# Designing a minibinder against a Nostocales lysozyme

This site on a lysozyme from Nostocales posed a problem of mixed chemistry: its helices placed nonpolar side chains among arginines, lysines and glutamates. A binder had to cover the nonpolar surface while leaving charged groups either a partner or access to water. All structures and binding outcomes described here were computed predictions, and none was measured.

Target sequence: MWGSTIKEDGSKWQLGDRITQERADKLLISQLGARYMRDLEQSVPFWEQMNEYQKGALLSFGYNLGSKFMTEGDFDSIRRILKNKQWEELPEILSLYRNPGTHVELGLKRRRYAEGLVWLGVSVEEAYRKAMAIAQISDRLSNTFQLQR

The starting design was a 65-residue minibinder that met the target with two helices and the loop between them. Each mutation was made in the binder, on the best design so far.

Starting sequence: MTKEERKLFRFALKINVLLEFFFIGGDDEDDDEEIEEIFRRSRELEKEMDEEDKEMDKNGDFLFN

Predicted starting complex, target first:
């Protein structure tokens, strides 16, 4: 289902408009993406030991919340587990970063859950489907992550 | 950019594009038809990037400015 948000000119935003917007911006995204990849490569410990799913999940996190999360901002929990190589805790720790009490909390909860599944090797499409099943902020996630292999 | 880095970049872009849809409208659950349309358009993007990669490979352009 497409959302009902109205553009400034009175027309509705459509699913295709969003994907077309991303295509139009792909050159800028590729320039920013190369910088973000370099930032994580330089700051995330054990980066070279990670597979592409693990790297992709962290890149998604960095694209969303900032590529300097290892050195700037309030990211103590994810810093600790990455520095200590406690990789099994990453999906649960990601769920902390959902901006509690804000109007975007449910969307971020879904995004963090999907990123946790991708970290575990789940395809992005399946991760999307599972994250959309989260209907409310109070839904529990931790047992689901531990059972996903 | 190496070919390996391009592959990671494309994967990260796909993740970001799909996961941004969690913020569109107040929609708590997409139906199967809408989800399939989202995935179809994502595959269209991947096909376009496949063509871009072929052109870059043909031109020797795997370093990214």
């Amino acid at each position: 289902m497409w959302g009902s948000t109205i553009k400034e000119d009175g027309s509705k935003w459509q699913l295709g408009d969003r994907i077309t917007q991303e295509r139009a911006d792909k050159l800028l995204i590729s320039q920013l993406g190369a910088r973000y990849m370099r930032d994580l490569e330089q700051s995330v410990p054990f980066w070279e030991q990670m597979n592409e799913y693990q790297k992709g999940a962290l890149l998604s996190f960095g694209y969303n919340l900032g590529s300097k999360f290892m050195t700037e901002g309030d990211f103590d929990s994810i810093r600790r587990i990455l520095k200590n190589k406690q990789w099994e805790e990453l999906p649960e720790i990601l769920s902390l970063y959902r901006n509690p009490g804000t109007h975007v909390e449910l969307g971020l909860k879904r995004r963090r859950y999907a990123e946790g599944l991708v970290w575990l090797g789940v395809s992005v499409e399946e991760a999307y489907r599972k994250a959309m099943a989260i209907a409310q902020i109070s839904d529990r996630l931790s047992n689901t992550f531990q059972l996903q292999r | 950019m190496t070919k390996e880095e391009r592959k990671l970049f494309r994967f990260a872009l796909k993740i970001n594009v799909l996961l941004e849809f969690f913020f569109i409208g107040g929609d708590d659950e997409d139906d199967d038809e809408e989800i399939e349309e989202i995935f179809r358009r994502s595959r269209e993007l991947e096909k376009e990037m496949d063509e871009e990669d072929k052109e870059m490979d043909k031109n020797g352009d795997f370093l990214f400015n």

Trial 1. Following mutation of phenylalanine 21 to leucine, binding was predicted to be worse than for the starting design. Phe21, in the binder's first helix, had rested against target Arg18, Ile19 and Tyr128. Leucine kept only Tyr128 and the binder shifted, suggesting that the ring was needed to span these residues.

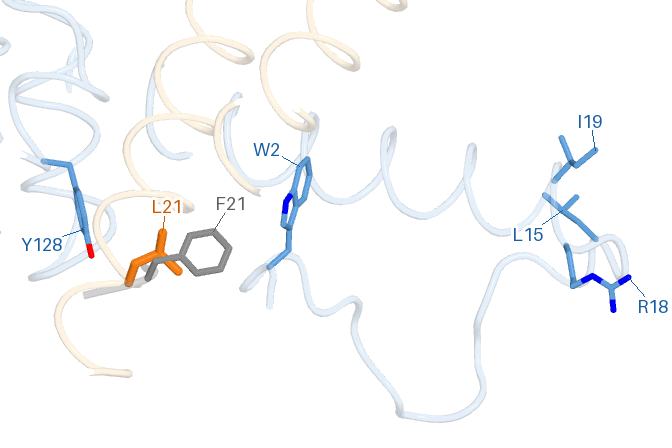
Phenylalanine 21 (gray) to leucine (orange), with target Arg18, Ile19 and Tyr128 in blue. The close-ups each come from a single predicted structure, whose polar contacts are dashed; only those that persist from model to model count as bonds in the text.

Trial 2. Leucine 8 to isoleucine was predicted to be a large setback. Early in the first helix, Leu8 had fitted against target Met37, Lys55 and Leu59, and isoleucine lost Leu59. Isoleucine has the same volume but branches nearer the backbone, so shape probably mattered here as well as hydrophobicity.

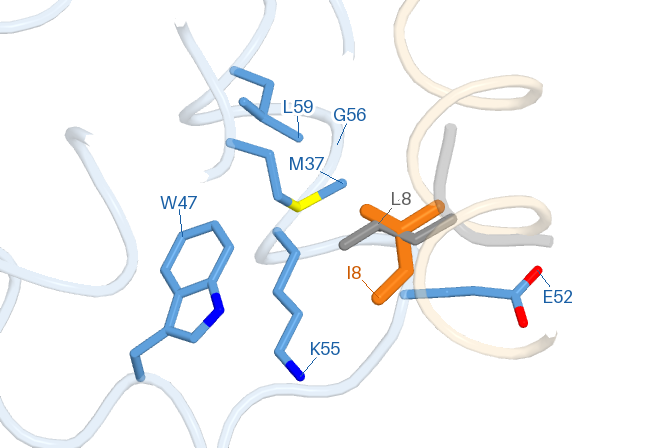
Leucine 8 to isoleucine, with target Met37, Lys55 and Leu59.

Trial 3. In terms of modelled binding, leucine 8 to histidine was a long step backward. Histidine gave up all three of leucine's contacts and only grazed target Glu52, while the binder changed position. A flat, polar ring was apparently a poor match for this aliphatic surface.

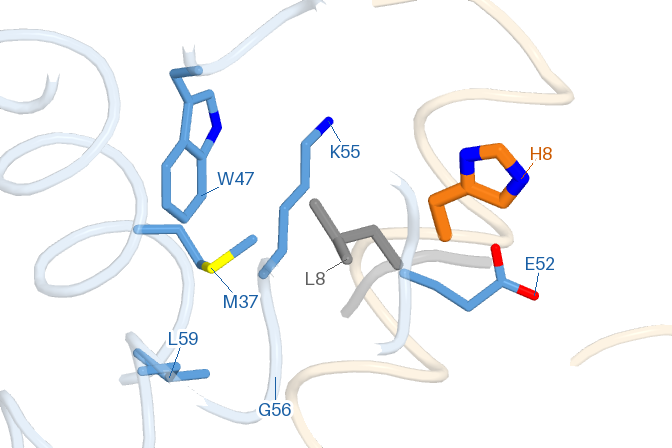
Leucine 8 to histidine, with target Met37, Glu52, Lys55 and Leu59.

Trial 4. For isoleucine 38 to leucine, the prediction was reduced binding. Ile38, in the second helix, had only brushed target Ile19 and Tyr128, whereas leucine settled against Tyr128. That closer contact did not explain the loss.

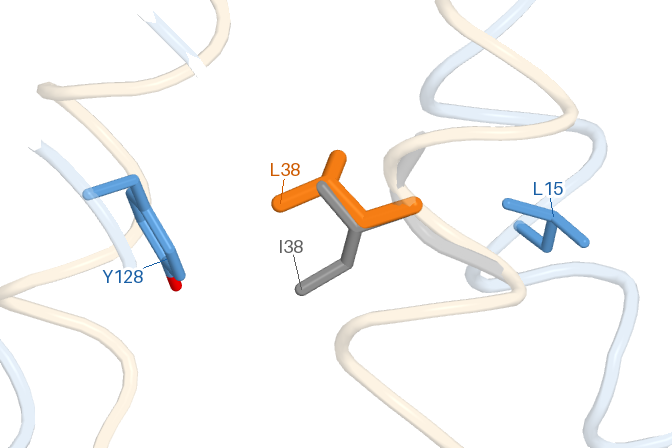
Isoleucine 38 to leucine, with target Leu15 and Tyr128.

Trial 5. After mutation of alanine 12 to aspartate, the target was expected to be bound far more weakly. The methyl group of Ala12, in the first helix, had lain against target Leu59. With aspartate, the binder could not be placed reliably. A plausible cause was the cost of stripping water from a carboxylate beside a nonpolar side chain.

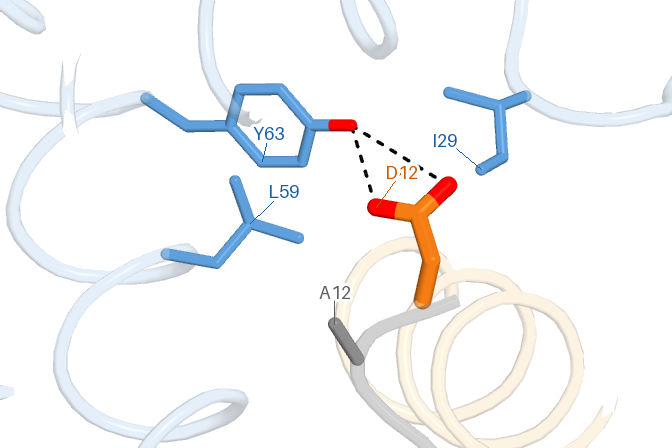
Alanine 12 to aspartate, with target Ile29, Leu59 and Tyr63.

Trial 6. Glutamate 36 to glutamine was a severe predicted setback. Glu36, in the second helix, had formed a salt bridge with target Arg129; glutamine found no lasting partner, and the binder moved. Because glutamine is similar in size but neutral, the result pointed to the charge as the useful feature.

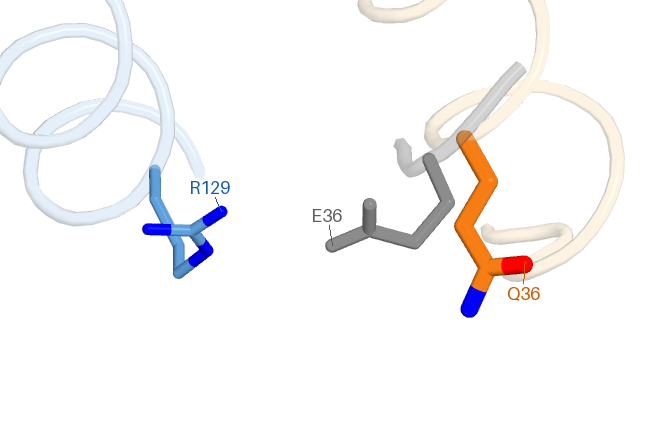
Glutamate 36 to glutamine, with target Arg129.

Trial 7. In computed binding, phenylalanine 22 to proline was a step backward. Near the end of the first helix, Phe22 had nestled among target Gly107, Arg110, Arg111, Tyr128, Ala131 and Met132. Proline held none of these contacts and the binder shifted, probably because this pocket had lost its occupant.

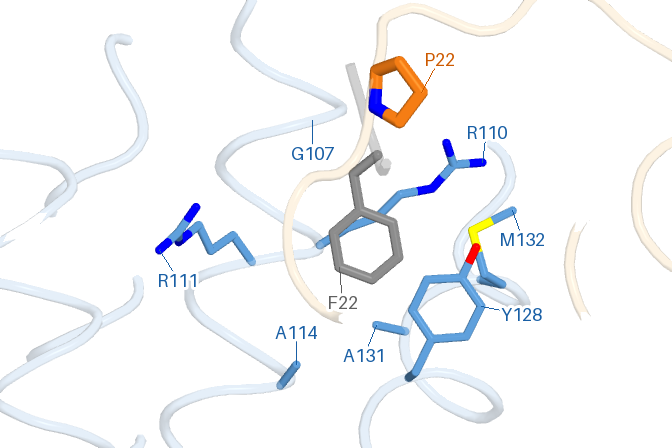
Phenylalanine 22 to proline, with target Arg110, Arg111, Tyr128 and Met132.

Trial 8. For aspartate 28 to glutamate, the prediction was enhanced binding. This loop residue had lightly touched target Met132, and glutamate also reached the edge of target Arg110. The extra methylene may have brought opposite charges closer, although such faint contacts left the reason uncertain. The mutation was carried forward.

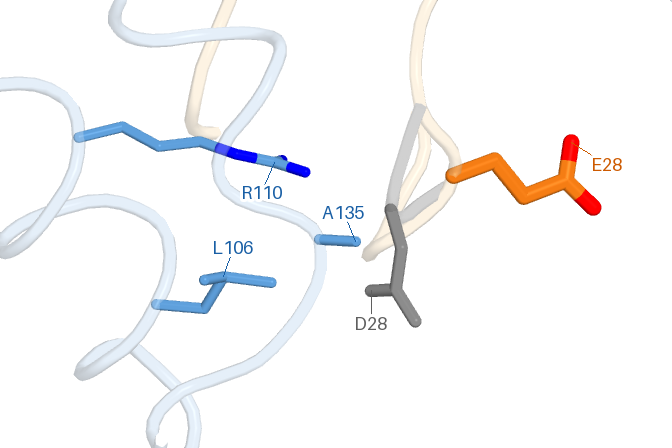
Aspartate 28 to glutamate, with target Leu106 and Arg110.

Trial 9. Following mutation of glutamate 48 to leucine, predicted binding roughly matched that of the best design so far. Glu48, in the second helix, had made a salt bridge with target Lys26, and leucine lay against the same lysine. Nonpolar contact may have offset the lost charge pair. Glu48 was retained.

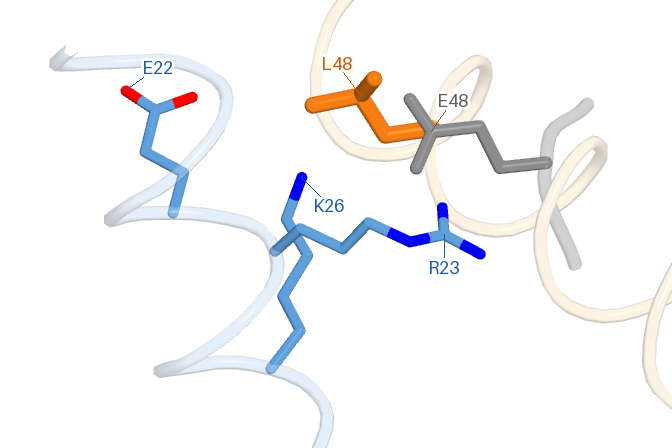
Glutamate 48 to leucine, with target Glu22, Arg23 and Lys26.

Trial 10. Leucine 19 to tyrosine was computed to be a major setback. Leu19, in the first helix, had fitted against target Arg111 and Ala114. Tyrosine gave no dependable arrangement of the complex, perhaps because its rigid ring and hydroxyl needed more room than the site offered.

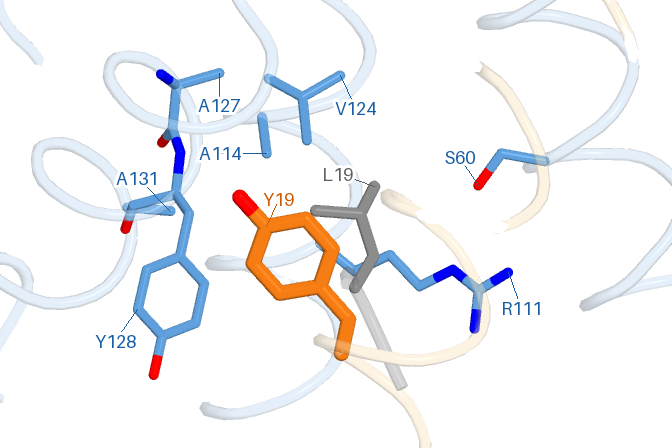
Leucine 19 to tyrosine, with target Arg111, Ala114 and Val124.

Trial 11. In terms of predicted binding, phenylalanine 23 to glutamate improved on the best design so far. At the end of the first helix, Phe23 had covered target Gly107 and Leu108. Glutamate kept the Leu108 contact, hydrogen-bonded to target Asn64 and took over the salt bridge to target Arg111 from binder Glu20. Binder Leu18 and Leu19 also gained contacts. The carboxylate seemed to satisfy polar groups that the ring could not, and the mutation was kept.

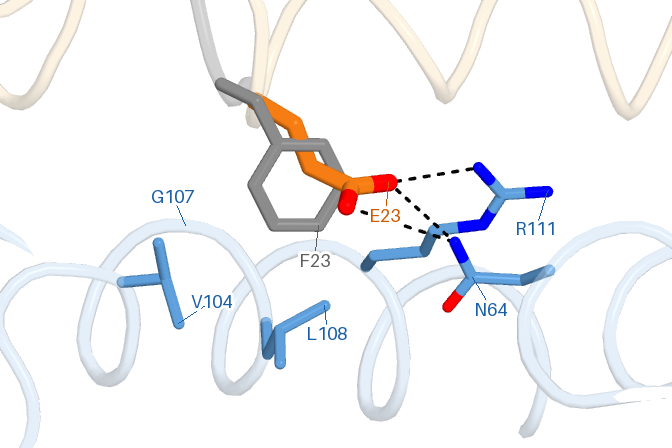
Phenylalanine 23 to glutamate, with target Asn64, Leu108 and Arg111.

Trial 12. For asparagine 16 to serine, the prediction was little change in binding. Both side chains met target Tyr63 from the middle of the first helix, but serine lacked the hydrogen bond to target Arg111. That bond apparently added little, as can happen when water is an equally good partner. Asn16 stayed.

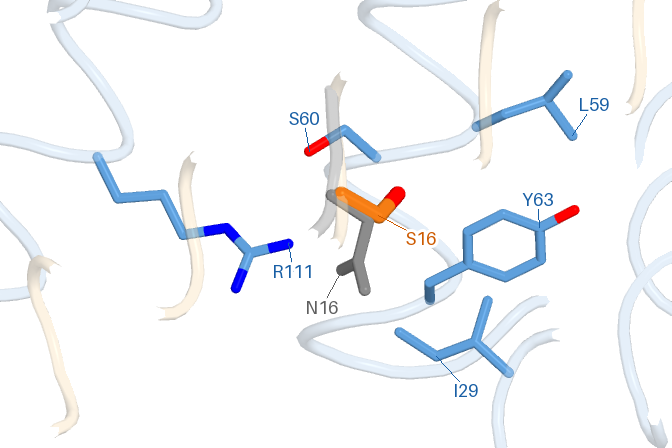
Asparagine 16 to serine, with target Tyr63 and Arg111.

Trial 13. After mutation of phenylalanine 22 to tryptophan, binding was expected to be much worse. Tryptophan kept most of the pocket contacts but lost target Arg111. Binder Leu18 also parted from target Glu125 and Tyr128, and binder Leu19 from target Val124. The larger ring may have wedged the neighboring surfaces apart.

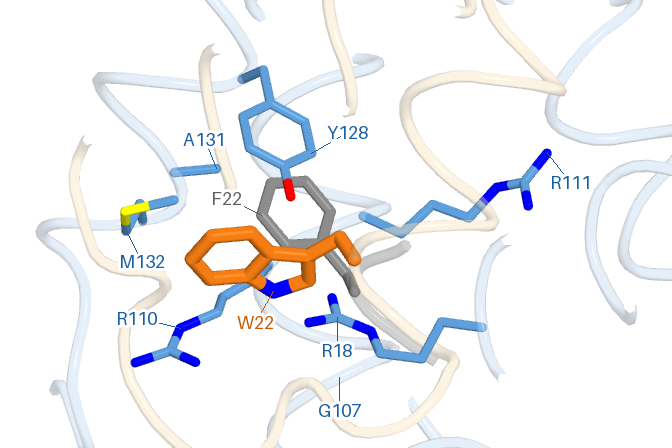
Phenylalanine 22 to tryptophan, with target Arg110, Arg111, Tyr128 and Met132.

Trial 14. Glutamate 20 to serine was predicted to be roughly neutral. Glu20, in the first helix, had pressed against the like-charged target Asp25, whereas serine only skimmed target Glu22 and Arg111. Relief of repulsion may have balanced the loss of contact. The mutation was not adopted.

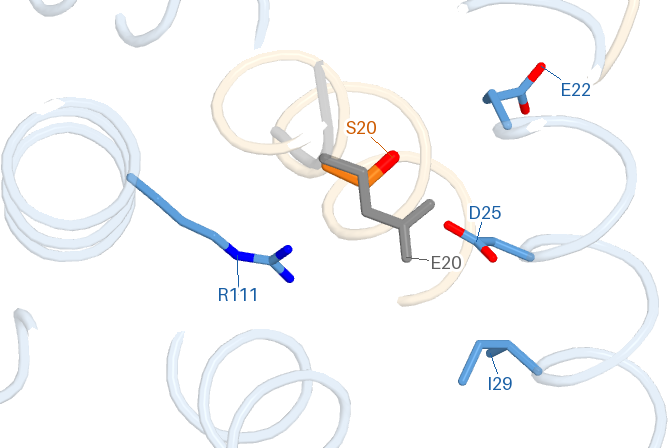
Glutamate 20 to serine, with target Glu22, Asp25 and Arg111.

Trial 15. In modelled binding, phenylalanine 39 to isoleucine fell behind the best design so far. Both residues reached target Glu125, Tyr128 and Arg129 from the second helix. Contacts elsewhere were gained and lost, with binder Phe21 giving up target Tyr128 and a backbone hydrogen bond to target Arg18. The flat ring of Phe39 may have helped to seat both helices.

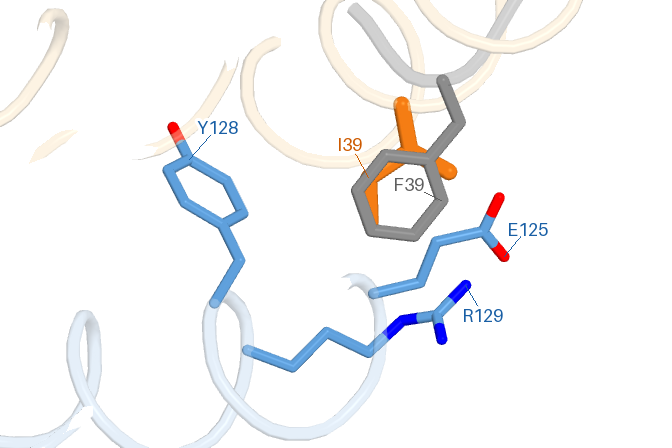
Phenylalanine 39 to isoleucine, with target Glu125, Tyr128 and Arg129.

Trial 16. For leucine 13 to methionine, the prediction was essentially unchanged binding. This first-helix position kept its contact with target Ile29 and exchanged target Lys26 for Ser30. The surface seemed to accept either nonpolar chain, and Leu13 remained.

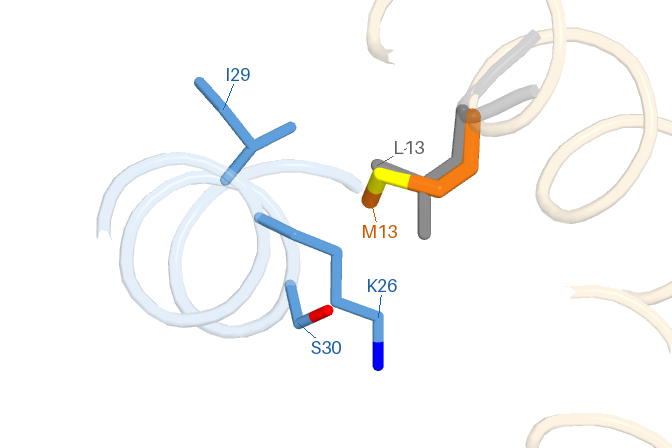
Leucine 13 to methionine, with target Lys26, Ile29 and Ser30.

Trial 17. Following mutation of phenylalanine 22 to tyrosine, the target was predicted to be bound far less well. Tyrosine stayed against target Arg110, Tyr128 and Met132 but lost Gly107, Arg111 and Ala131. Together with the proline and tryptophan results, this suggested a pocket that favored a phenyl ring and had little room even for an added hydroxyl.

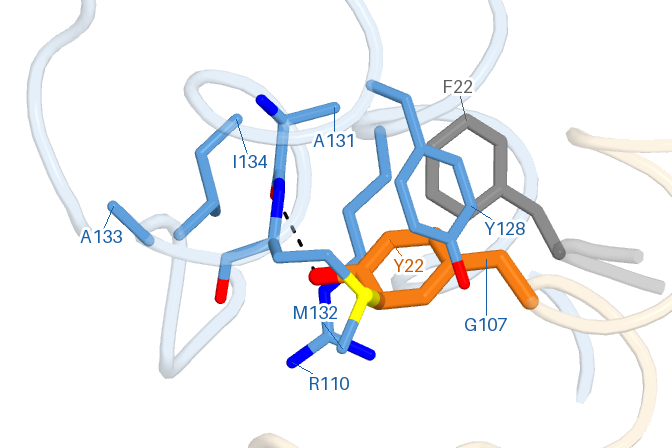
Phenylalanine 22 to tyrosine, with target Gly107, Arg110, Tyr128 and Ala131.

Trial 18. Phenylalanine 39 to leucine was a large computed setback. Leucine still met target Glu125, Tyr128 and Arg129, and binder Arg43 gained a salt bridge to Glu125, but binder Leu18, Leu19 and Glu20 lost contacts. As with isoleucine, removing the ring appeared to disturb the first helix, although the contacts did not explain the size of the loss.

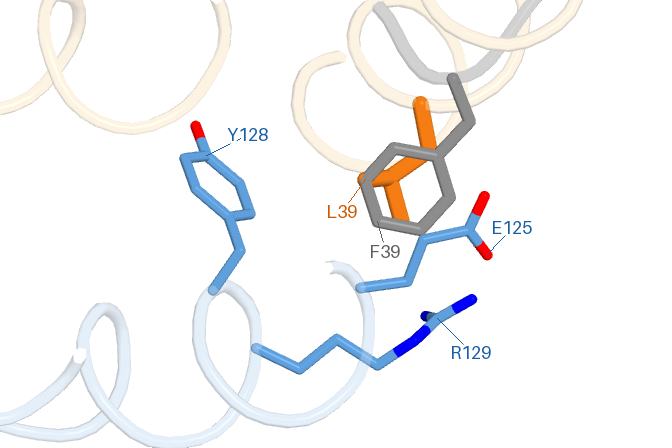
Phenylalanine 39 to leucine, with target Glu125, Tyr128 and Arg129.

The best design overall came from trial 11 and combined aspartate 28 to glutamate with phenylalanine 23 to glutamate. It was predicted to bind better than the starting design, and its interface was modelled with confidence.

Final sequence: MTKEERKLFRFALKINVLLEFFEIGGDEEDDDEEIEEIFRRSRELEKEMDEEDKEMDKNGDFLFN

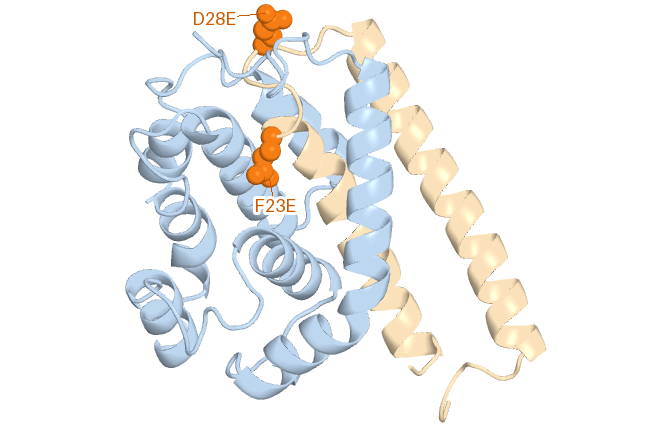
The final complex, with the target in pale blue, the binder in pale orange, and binder Glu23 and Glu28 as orange spheres.

The predictions favored a binder with a closely fitted nonpolar face: Leu8 and Ala12 against target Leu59, Leu19 against target Ala114, and phenylalanines at 21, 22 and 39 around target Tyr128. Isoleucine was preferred to leucine at 38. Around that face, they favored glutamates near target arginines, at 23 for Arg111, at 36 for Arg129 and, with a less certain role, at 28 near Arg110. Binder positions 13, 16, 20 and 48 each tolerated the one substitution tried.

The changes to avoid, by these predictions, were histidine at 8, aspartate at 12, larger rings at 19 or 22, loss of the ring at 21, 22 or 39, and loss of the charge at 36. Even exchanges between leucine and isoleucine were unfavorable, so this target appeared to ask for the shape of a side chain as well as its chemical class.